Engineer: The target is a response regulator receiver domain: MKVWAATRDSQVIDLLNTAIRMRWPNSGSLIVPDISDQEAPSQIKGCDLAIVDTCLDIVDANEIIHQIRRDSEVPVLALSNSKGDQGVTARALANGADDYIFKPVEIIELIFHIEAVAGIKHSARG

The starting minibinder is: QRLRDFDYAAFLEDPDNRDALERFYDEARDGFYGIRSTDPGYYDEEGYERMRRRIRKIDDEFFDLVLRNLQ

In silico complex, binder last:
Amino acid sequence: MKVWAATRDSQVIDLLNTAIRMRWPNSGSLIVPDISDQEAPSQIKGCDLAIVDTCLDIVDANEIIHQIRRDSEVPVLALSNSKGDQGVTARALANGADDYIFKPVEIIELIFHIEAVAGIKHSARG
Amino acid sequence: QRLRDFDYAAFLEDPDNRDALERFYDEARDGFYGIRSTDPGYYDEEGYERMRRRIRKIDDEFFDLVLRNLQ
């Protein structure tokens, strides 16, 4: 599995790399801390999942989600630190996010949201 | 911190560790999806905190499994 992740949060980056290598051993991630508006479409090609951190301070995360959804069918998982903020979640979903997680993120929570969104189930013996 | 230094490839080469994680994932997955699907207060403060407590308990069990097999 190959994951594209727009984030600068070092805890998220460490957690993601741990989670995907442990759950899907042949997996990798492309961490994009400084997303430019024109690179996402080419970078996402061949990826199984896009993770977009809505706490980005440089680019509107909802615009990134919208661009990904417009140009790709890659599943999108949004990260937010606004618990109980239905407006933030609603905007992410409206722009094409398939699901969301609130920070702080737990490793099992991340794994199962990825499974649900990407349609990839655990196959330890496969 | 410790998660960053953990050698997951070596951990997963042991078939007993793979089997243990597989059983853990299967049992935990049903509980996790049940939390999400049955909590109508998902966005209110009380419902959110209840959901987070259940998820953290599952996460702690995961770390306990991994750390025991580091020893």

Analyst: All structures and binding outcomes here are computed, not measured.

Engineer: What does R29Q+Y43K+Y48F do?

Analyst: The modelled interface deteriorates, with no reliable pose. In the starting binder, Arg29 forms a salt bridge with target Glu115, Tyr43 grazes target Gln86 and Tyr100, and Tyr48 rests on target Lys83 and Phe102. Losing the bridge may matter, but the three mutations can't be separated.

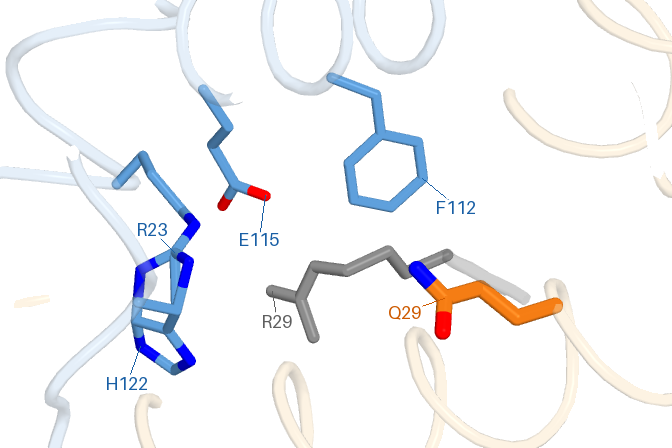
R29Q overlaid on the earlier pose near Arg23, Phe112 and Glu115, with the old side chain gray, the new one orange and target residues blue. Only one of the repeated predictions is pictured each time, with dashes for its possible hydrogen bonds; the discussion ignores those that don't recur across predictions.

Engineer: And A28I+F32W+Y48L?

Analyst: Predicted affinity falls, and the binder's placement is uncertain. Its Ala28 and Phe32, on the second helix, both lie against target Phe112. Larger side chains might crowd that spot, though position 48 also loses its ring.

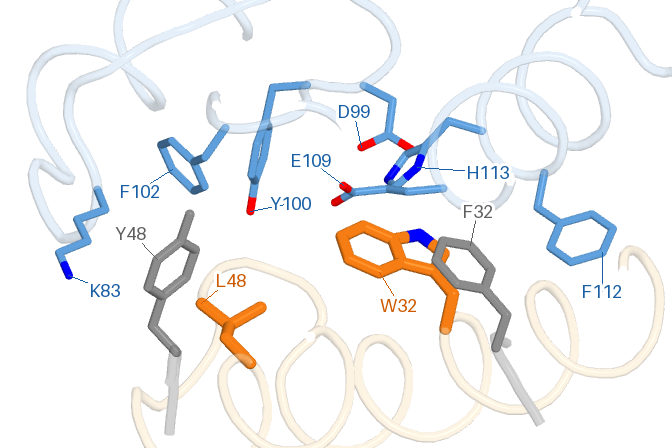
F32W and Y48L overlaid on the earlier pose near target Lys83, Phe102 and Phe112.

Engineer: What about F32M alone?

Analyst: Predicted affinity drops, again without a trustworthy pose. Binder Phe32 packs against target Glu109, Phe112 and His113. Methionine is hydrophobic but flexible, so this patch may need a flat, rigid ring.

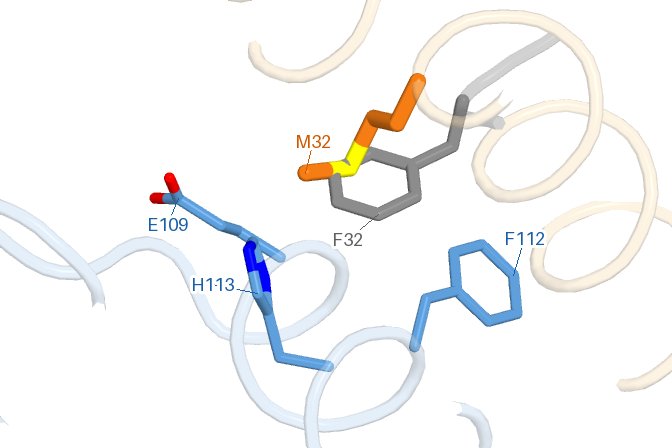
F32M overlaid on the earlier pose near target Glu109, Phe112 and His113.

Engineer: How does R4N fare?

Analyst: The modelled interface holds about level. In the binder's opening loop, Arg4 only brushes target Asp14, and asparagine brushes Asp14 and Thr18. So marginal a contact probably contributes little. Arg4 stays.

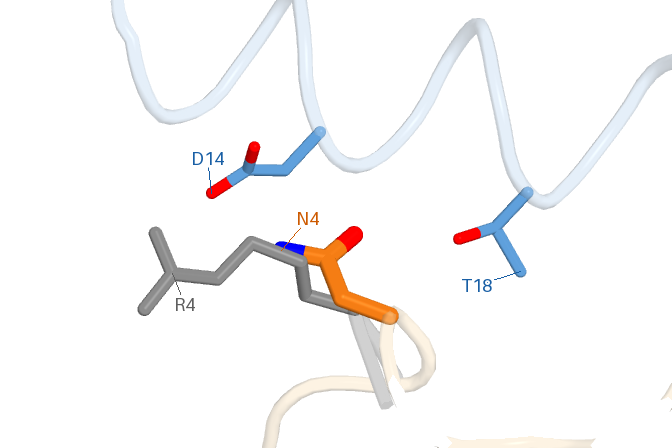
R4N beside target Asp14 and Thr18.

Engineer: Y42S?

Analyst: The modelled interface deteriorates, and no dependable pose emerges. Binder Tyr42, in the loop before the third helix, lies on target strand residues Tyr100 and Phe102. Serine is probably too small to cover those rings.

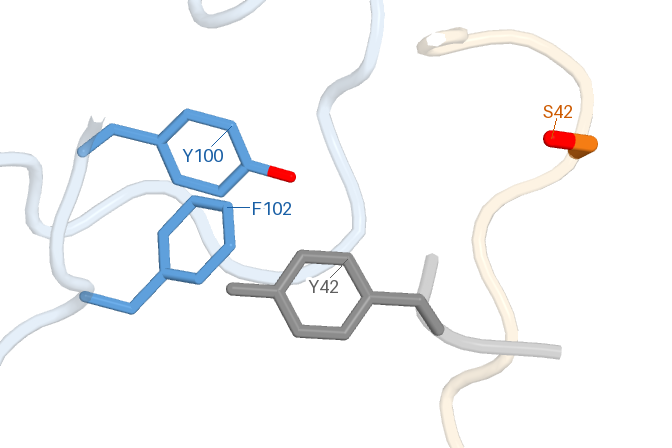
Y42S overlaid on the earlier pose near target Tyr100 and Phe102.

Engineer: What comes of A28L+R56H+F62L?

Analyst: Predicted affinity falls, leaving the pose in doubt. The mutations add bulk beside target Phe112, remove the arginine paired with target Glu106, and shrink a side chain touching target Met22, Ile107 and Ile108. Any of them could be responsible.

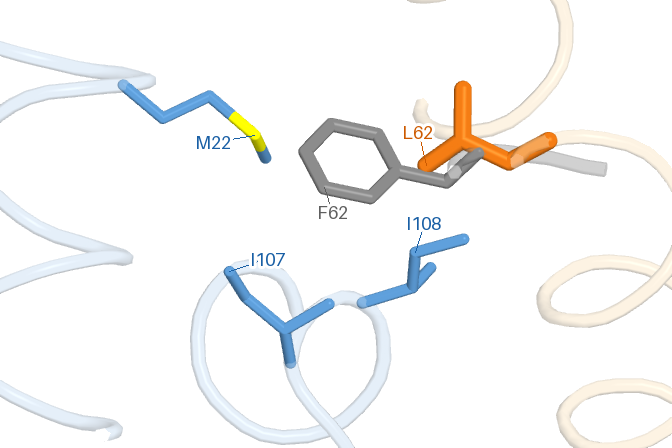
F62L with target Met22, Ile107 and Ile108.

Engineer: And E13Y?

Analyst: Predicted affinity rises. Neither glutamate nor tyrosine at this position in the binder's first helix touches the target steadily, and binder Arg36 loses its hydrogen bond to target His113, so the contacts don't explain the gain. This becomes the running best.

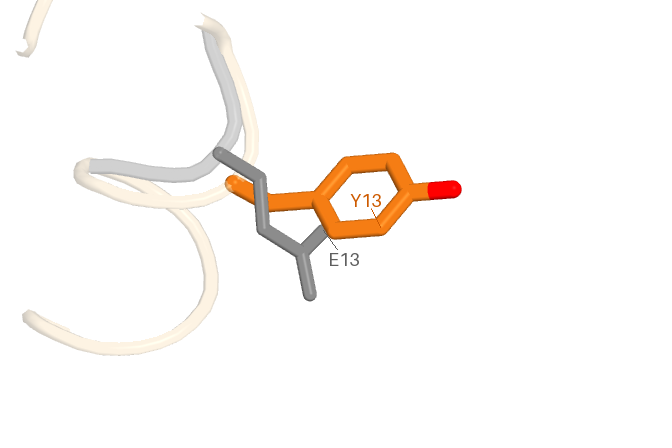
E13Y, with no target residue close enough to draw.

Engineer: What does R29E do to that design?

Analyst: The modelled interface deteriorates sharply, with no credible pose. Binder Arg29 rests on target Phe112 and pairs with Glu115, despite the target's positive Arg23 nearby. Glutamate presumably turns that pairing into repulsion. The earlier glutamine would also have lacked the positive charge.

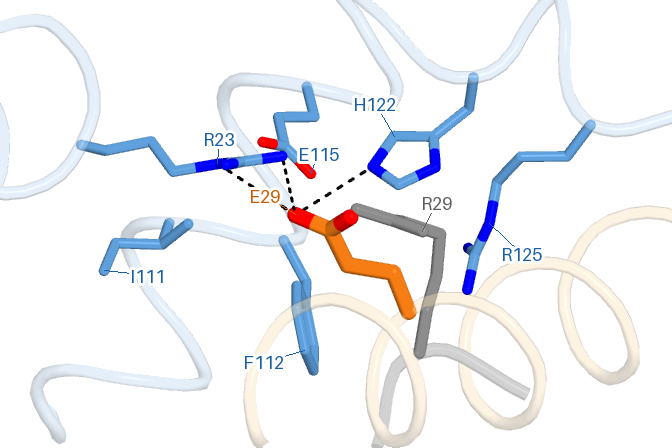
R29E near target Arg23, Phe112 and Glu115.

Engineer: Y8H?

Analyst: Predicted affinity is essentially unchanged. Binder Tyr8 packs on target Arg21 and Met22 and hydrogen-bonds to Arg21. Histidine keeps the packing without the bond, suggesting the bond is dispensable, although binder Arg36 also regains its bond to target His113. Tyr8 remains.

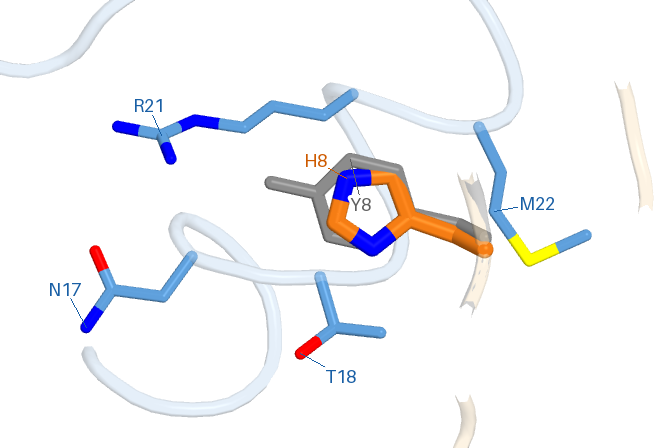
Y8H beside target Arg21 and Met22.

Engineer: How about Y25L?

Analyst: Predicted affinity falls, and the docking becomes uncertain. Binder Tyr25 sits against target Arg23 and Phe112. An aromatic face suits both a guanidinium group and another ring, and leucine probably can't span the two.

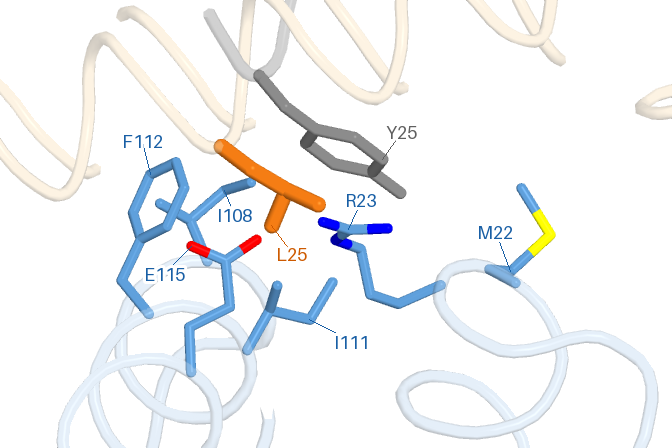
Y25L overlaid on the earlier pose near target Arg23 and Phe112.

Engineer: F32Y+Y33D+V66F?

Analyst: There is a large fall in predicted affinity, and no reliable pose. Binder Phe32 packs on target Phe112, Tyr33 hydrogen-bonds to that residue's backbone, and Val66 just reaches target Met22. Aspartate may fit badly at this aromatic patch, but its effect isn't isolated.

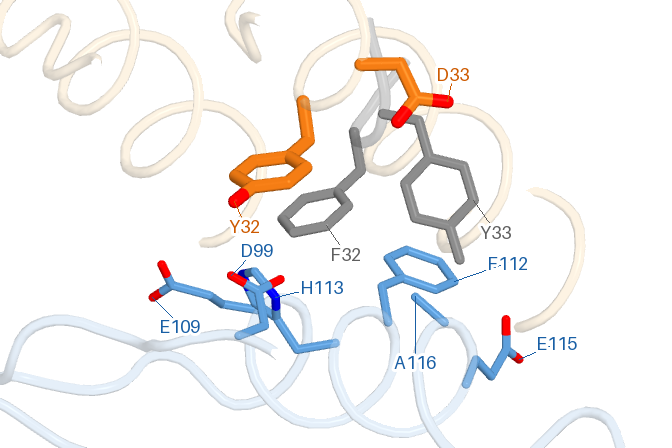
F32Y and Y33D overlaid on the earlier pose near target Phe112, His113 and Glu115.

Engineer: What happens with L12A?

Analyst: The modelled interface improves. Binder Leu12 leaned on target Pro25, whereas alanine meets Met22, and binder Ala9 now reaches target Arg21. The smaller side chain may let the first helix settle differently, even though binder Leu3, Phe6 and Tyr8 each lose a contact. L12A joins the running best.

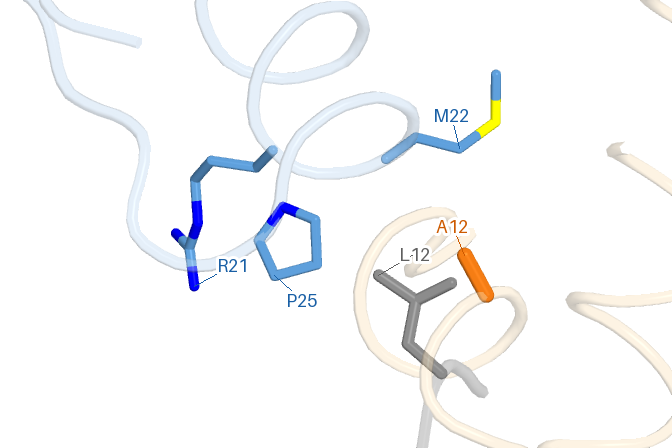
L12A with target Arg21, Met22 and Pro25.

Engineer: And Y43M?

Analyst: Predicted affinity rises, so Met43 is carried forward. Binder Tyr43 only skimmed target Gln86, and methionine has no steady contact. Binder Asp39 gains a hydrogen bond to target Tyr100, so the benefit may come indirectly, through the loop's shape.

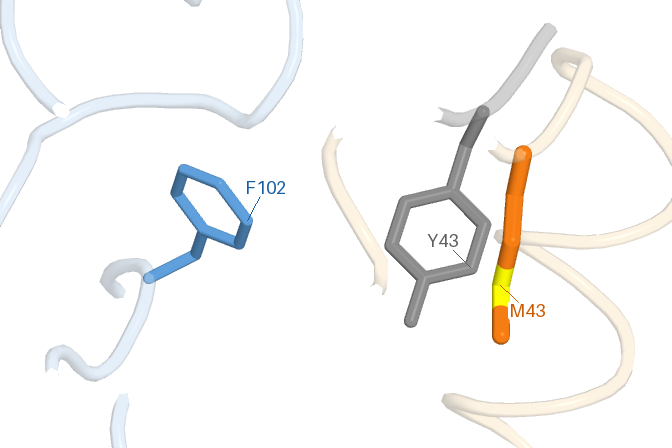
Y43M near target Phe102.

Engineer: I55A?

Analyst: Predicted affinity falls steeply. Isoleucine on the binder's third helix packs against target Glu109. Alanine still touches it, but presumably fills much less of the space. Binder Arg36 and Asp39 also lose their hydrogen bonds to target His113 and Tyr100. Ile55 stays.

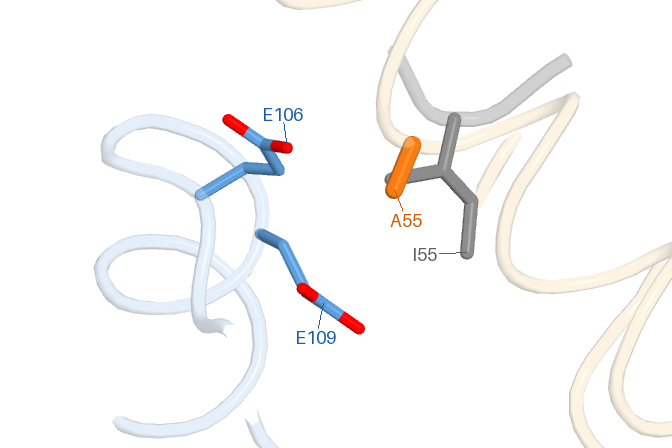
I55A beside target Glu106 and Glu109.

Engineer: What about F32D+R52Y+I55V?

Analyst: The modelled interface deteriorates badly, and the pose is unresolved. All three original binder residues contact target Glu109, Arg52 through a salt bridge. Adding an acid while removing a base plausibly disfavors this site, though no single mutation can be blamed.

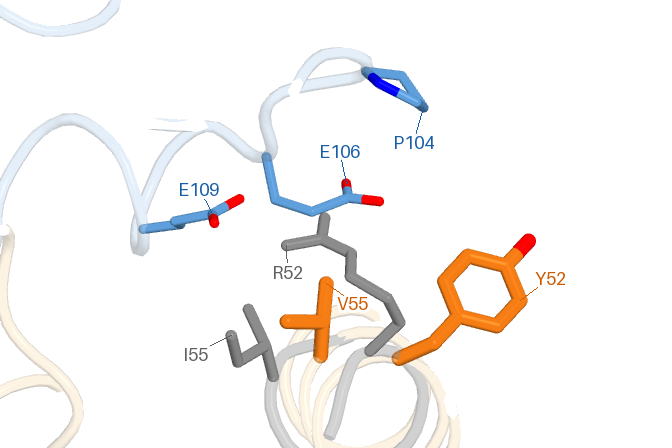
R52Y and I55V overlaid on the earlier pose near target Pro104, Glu106 and Glu109.

Engineer: And F32Y by itself?

Analyst: Predicted affinity barely moves. Tyrosine keeps the ring's packing and adds hydrogen bonds to target Glu109 and His113, while binder Arg36 loses its salt bridge to target Asp99. The ring seems to matter more than the hydroxyl. The running best is unchanged.

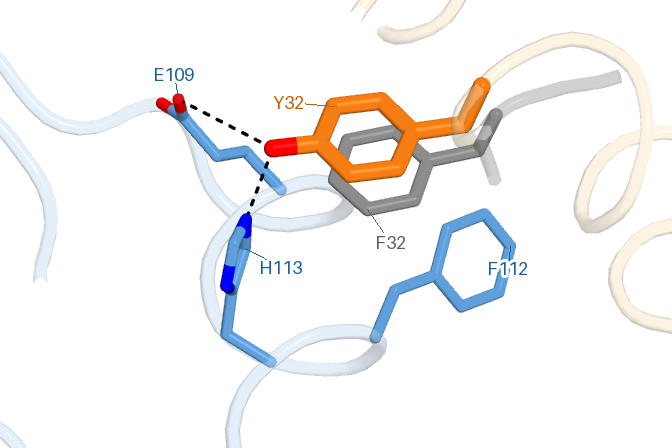
F32Y with target Glu109, Phe112 and His113.

Engineer: How does F32Y+Y33F+F62L fare?

Analyst: The modelled interface improves, and all three enter the running best. Binder Tyr32 hydrogen-bonds to target His113. Position 33 stays on target Phe112 but trades Ala116 for His113, and Leu62 keeps target Met22 while leaving Ile107 and Ile108. Binder Ala9 and Tyr13 also gain target Pro25. F32Y alone was neutral, so the gain probably needs one or both of the other mutations.

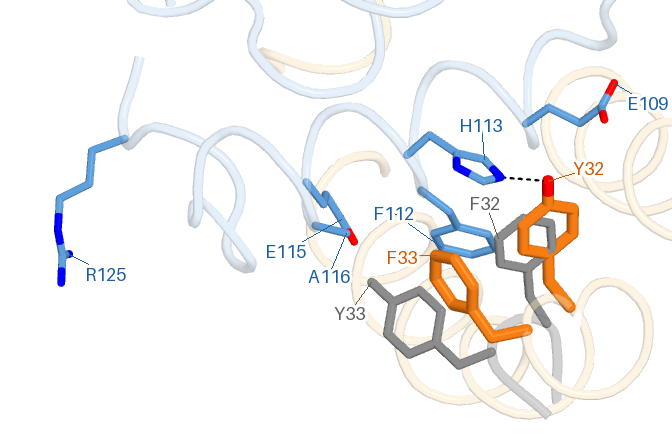
F32Y and Y33F near target Glu109, Phe112 and His113.

Engineer: R52K?

Analyst: Predicted affinity drops sharply. Like binder Arg52, lysine pairs with target Glu109 and hydrogen-bonds to the backbone of Pro104. Yet the pose shifts, and the binder's first helix loses contacts with target Thr18, Met22 and Pro25. Arginine's reach and geometry may hold the binder in register, so it stays.

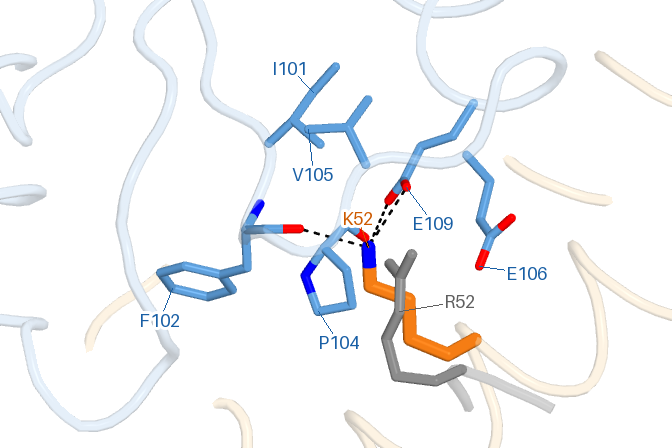
R52K near target Pro104 and Glu109.

Engineer: And N17F?

Analyst: The modelled interface deteriorates greatly. Neither side chain, on the binder's second helix, steadily touches the target. Binder Ala9 and Ala12 lose their contacts with target Arg21, Pro25 and Met22, while a few contacts form elsewhere. The bulky ring may disturb the first helix's position, but the cause is unclear.

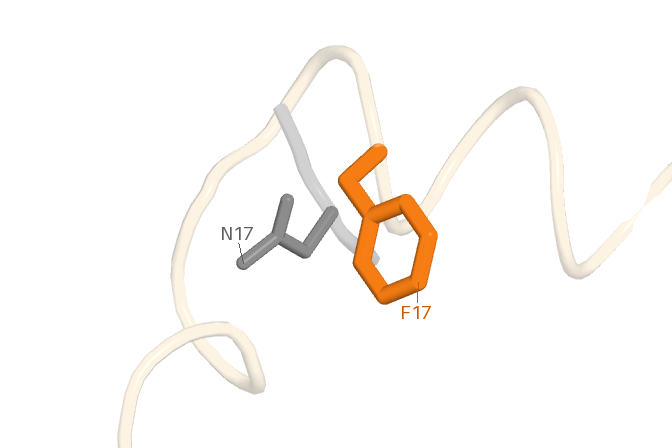
N17F, with no target residue near enough to show.

Engineer: Which design is best overall?

Analyst: The one carrying L12A+E13Y+F32Y+Y33F+Y43M+F62L. Its modelled interface is confident and far better than the starting one. Its sequence is: QRLRDFDYAAFAYDPDNRDALERFYDEARDGYFGIRSTDPGYMDEEGYERMRRRIRKIDDELFDLVLRNLQ

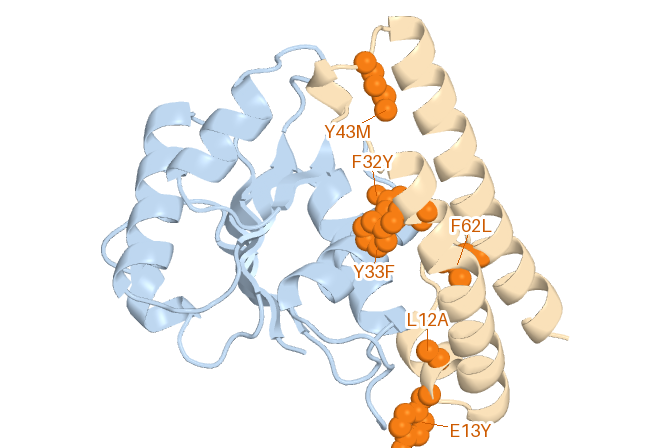
The final complex, with the target pale blue, the binder pale orange and side chains that differ from the start as orange spheres.

Engineer: So what does this target want from a binder?

Analyst: The predictions favor rings around target Phe112 and His113: tyrosine at binder position 25, phenylalanine or tyrosine at 32, and an aromatic at 33. The target's acidic residues suit arginines, with binder Arg29 facing Glu115 and Arg52 facing Glu109, backed by the bulk of Ile55. Binder Arg56 pairs with target Glu106 and Asp59 bonds to the backbone of target Ile107 and Ile108, though neither was varied alone.

At the edges, the predictions favor small Ala12 against target Met22, and Tyr42 in the loop near target Gln86, Tyr100 and Phe102. Binder Tyr13 and Met43 also help, perhaps indirectly. They argue against removing the rings at binder positions 25, 32 or 42, reversing the charge at 29, swapping in lysine at 52, cutting 55 down to alanine, or placing phenylalanine at 17.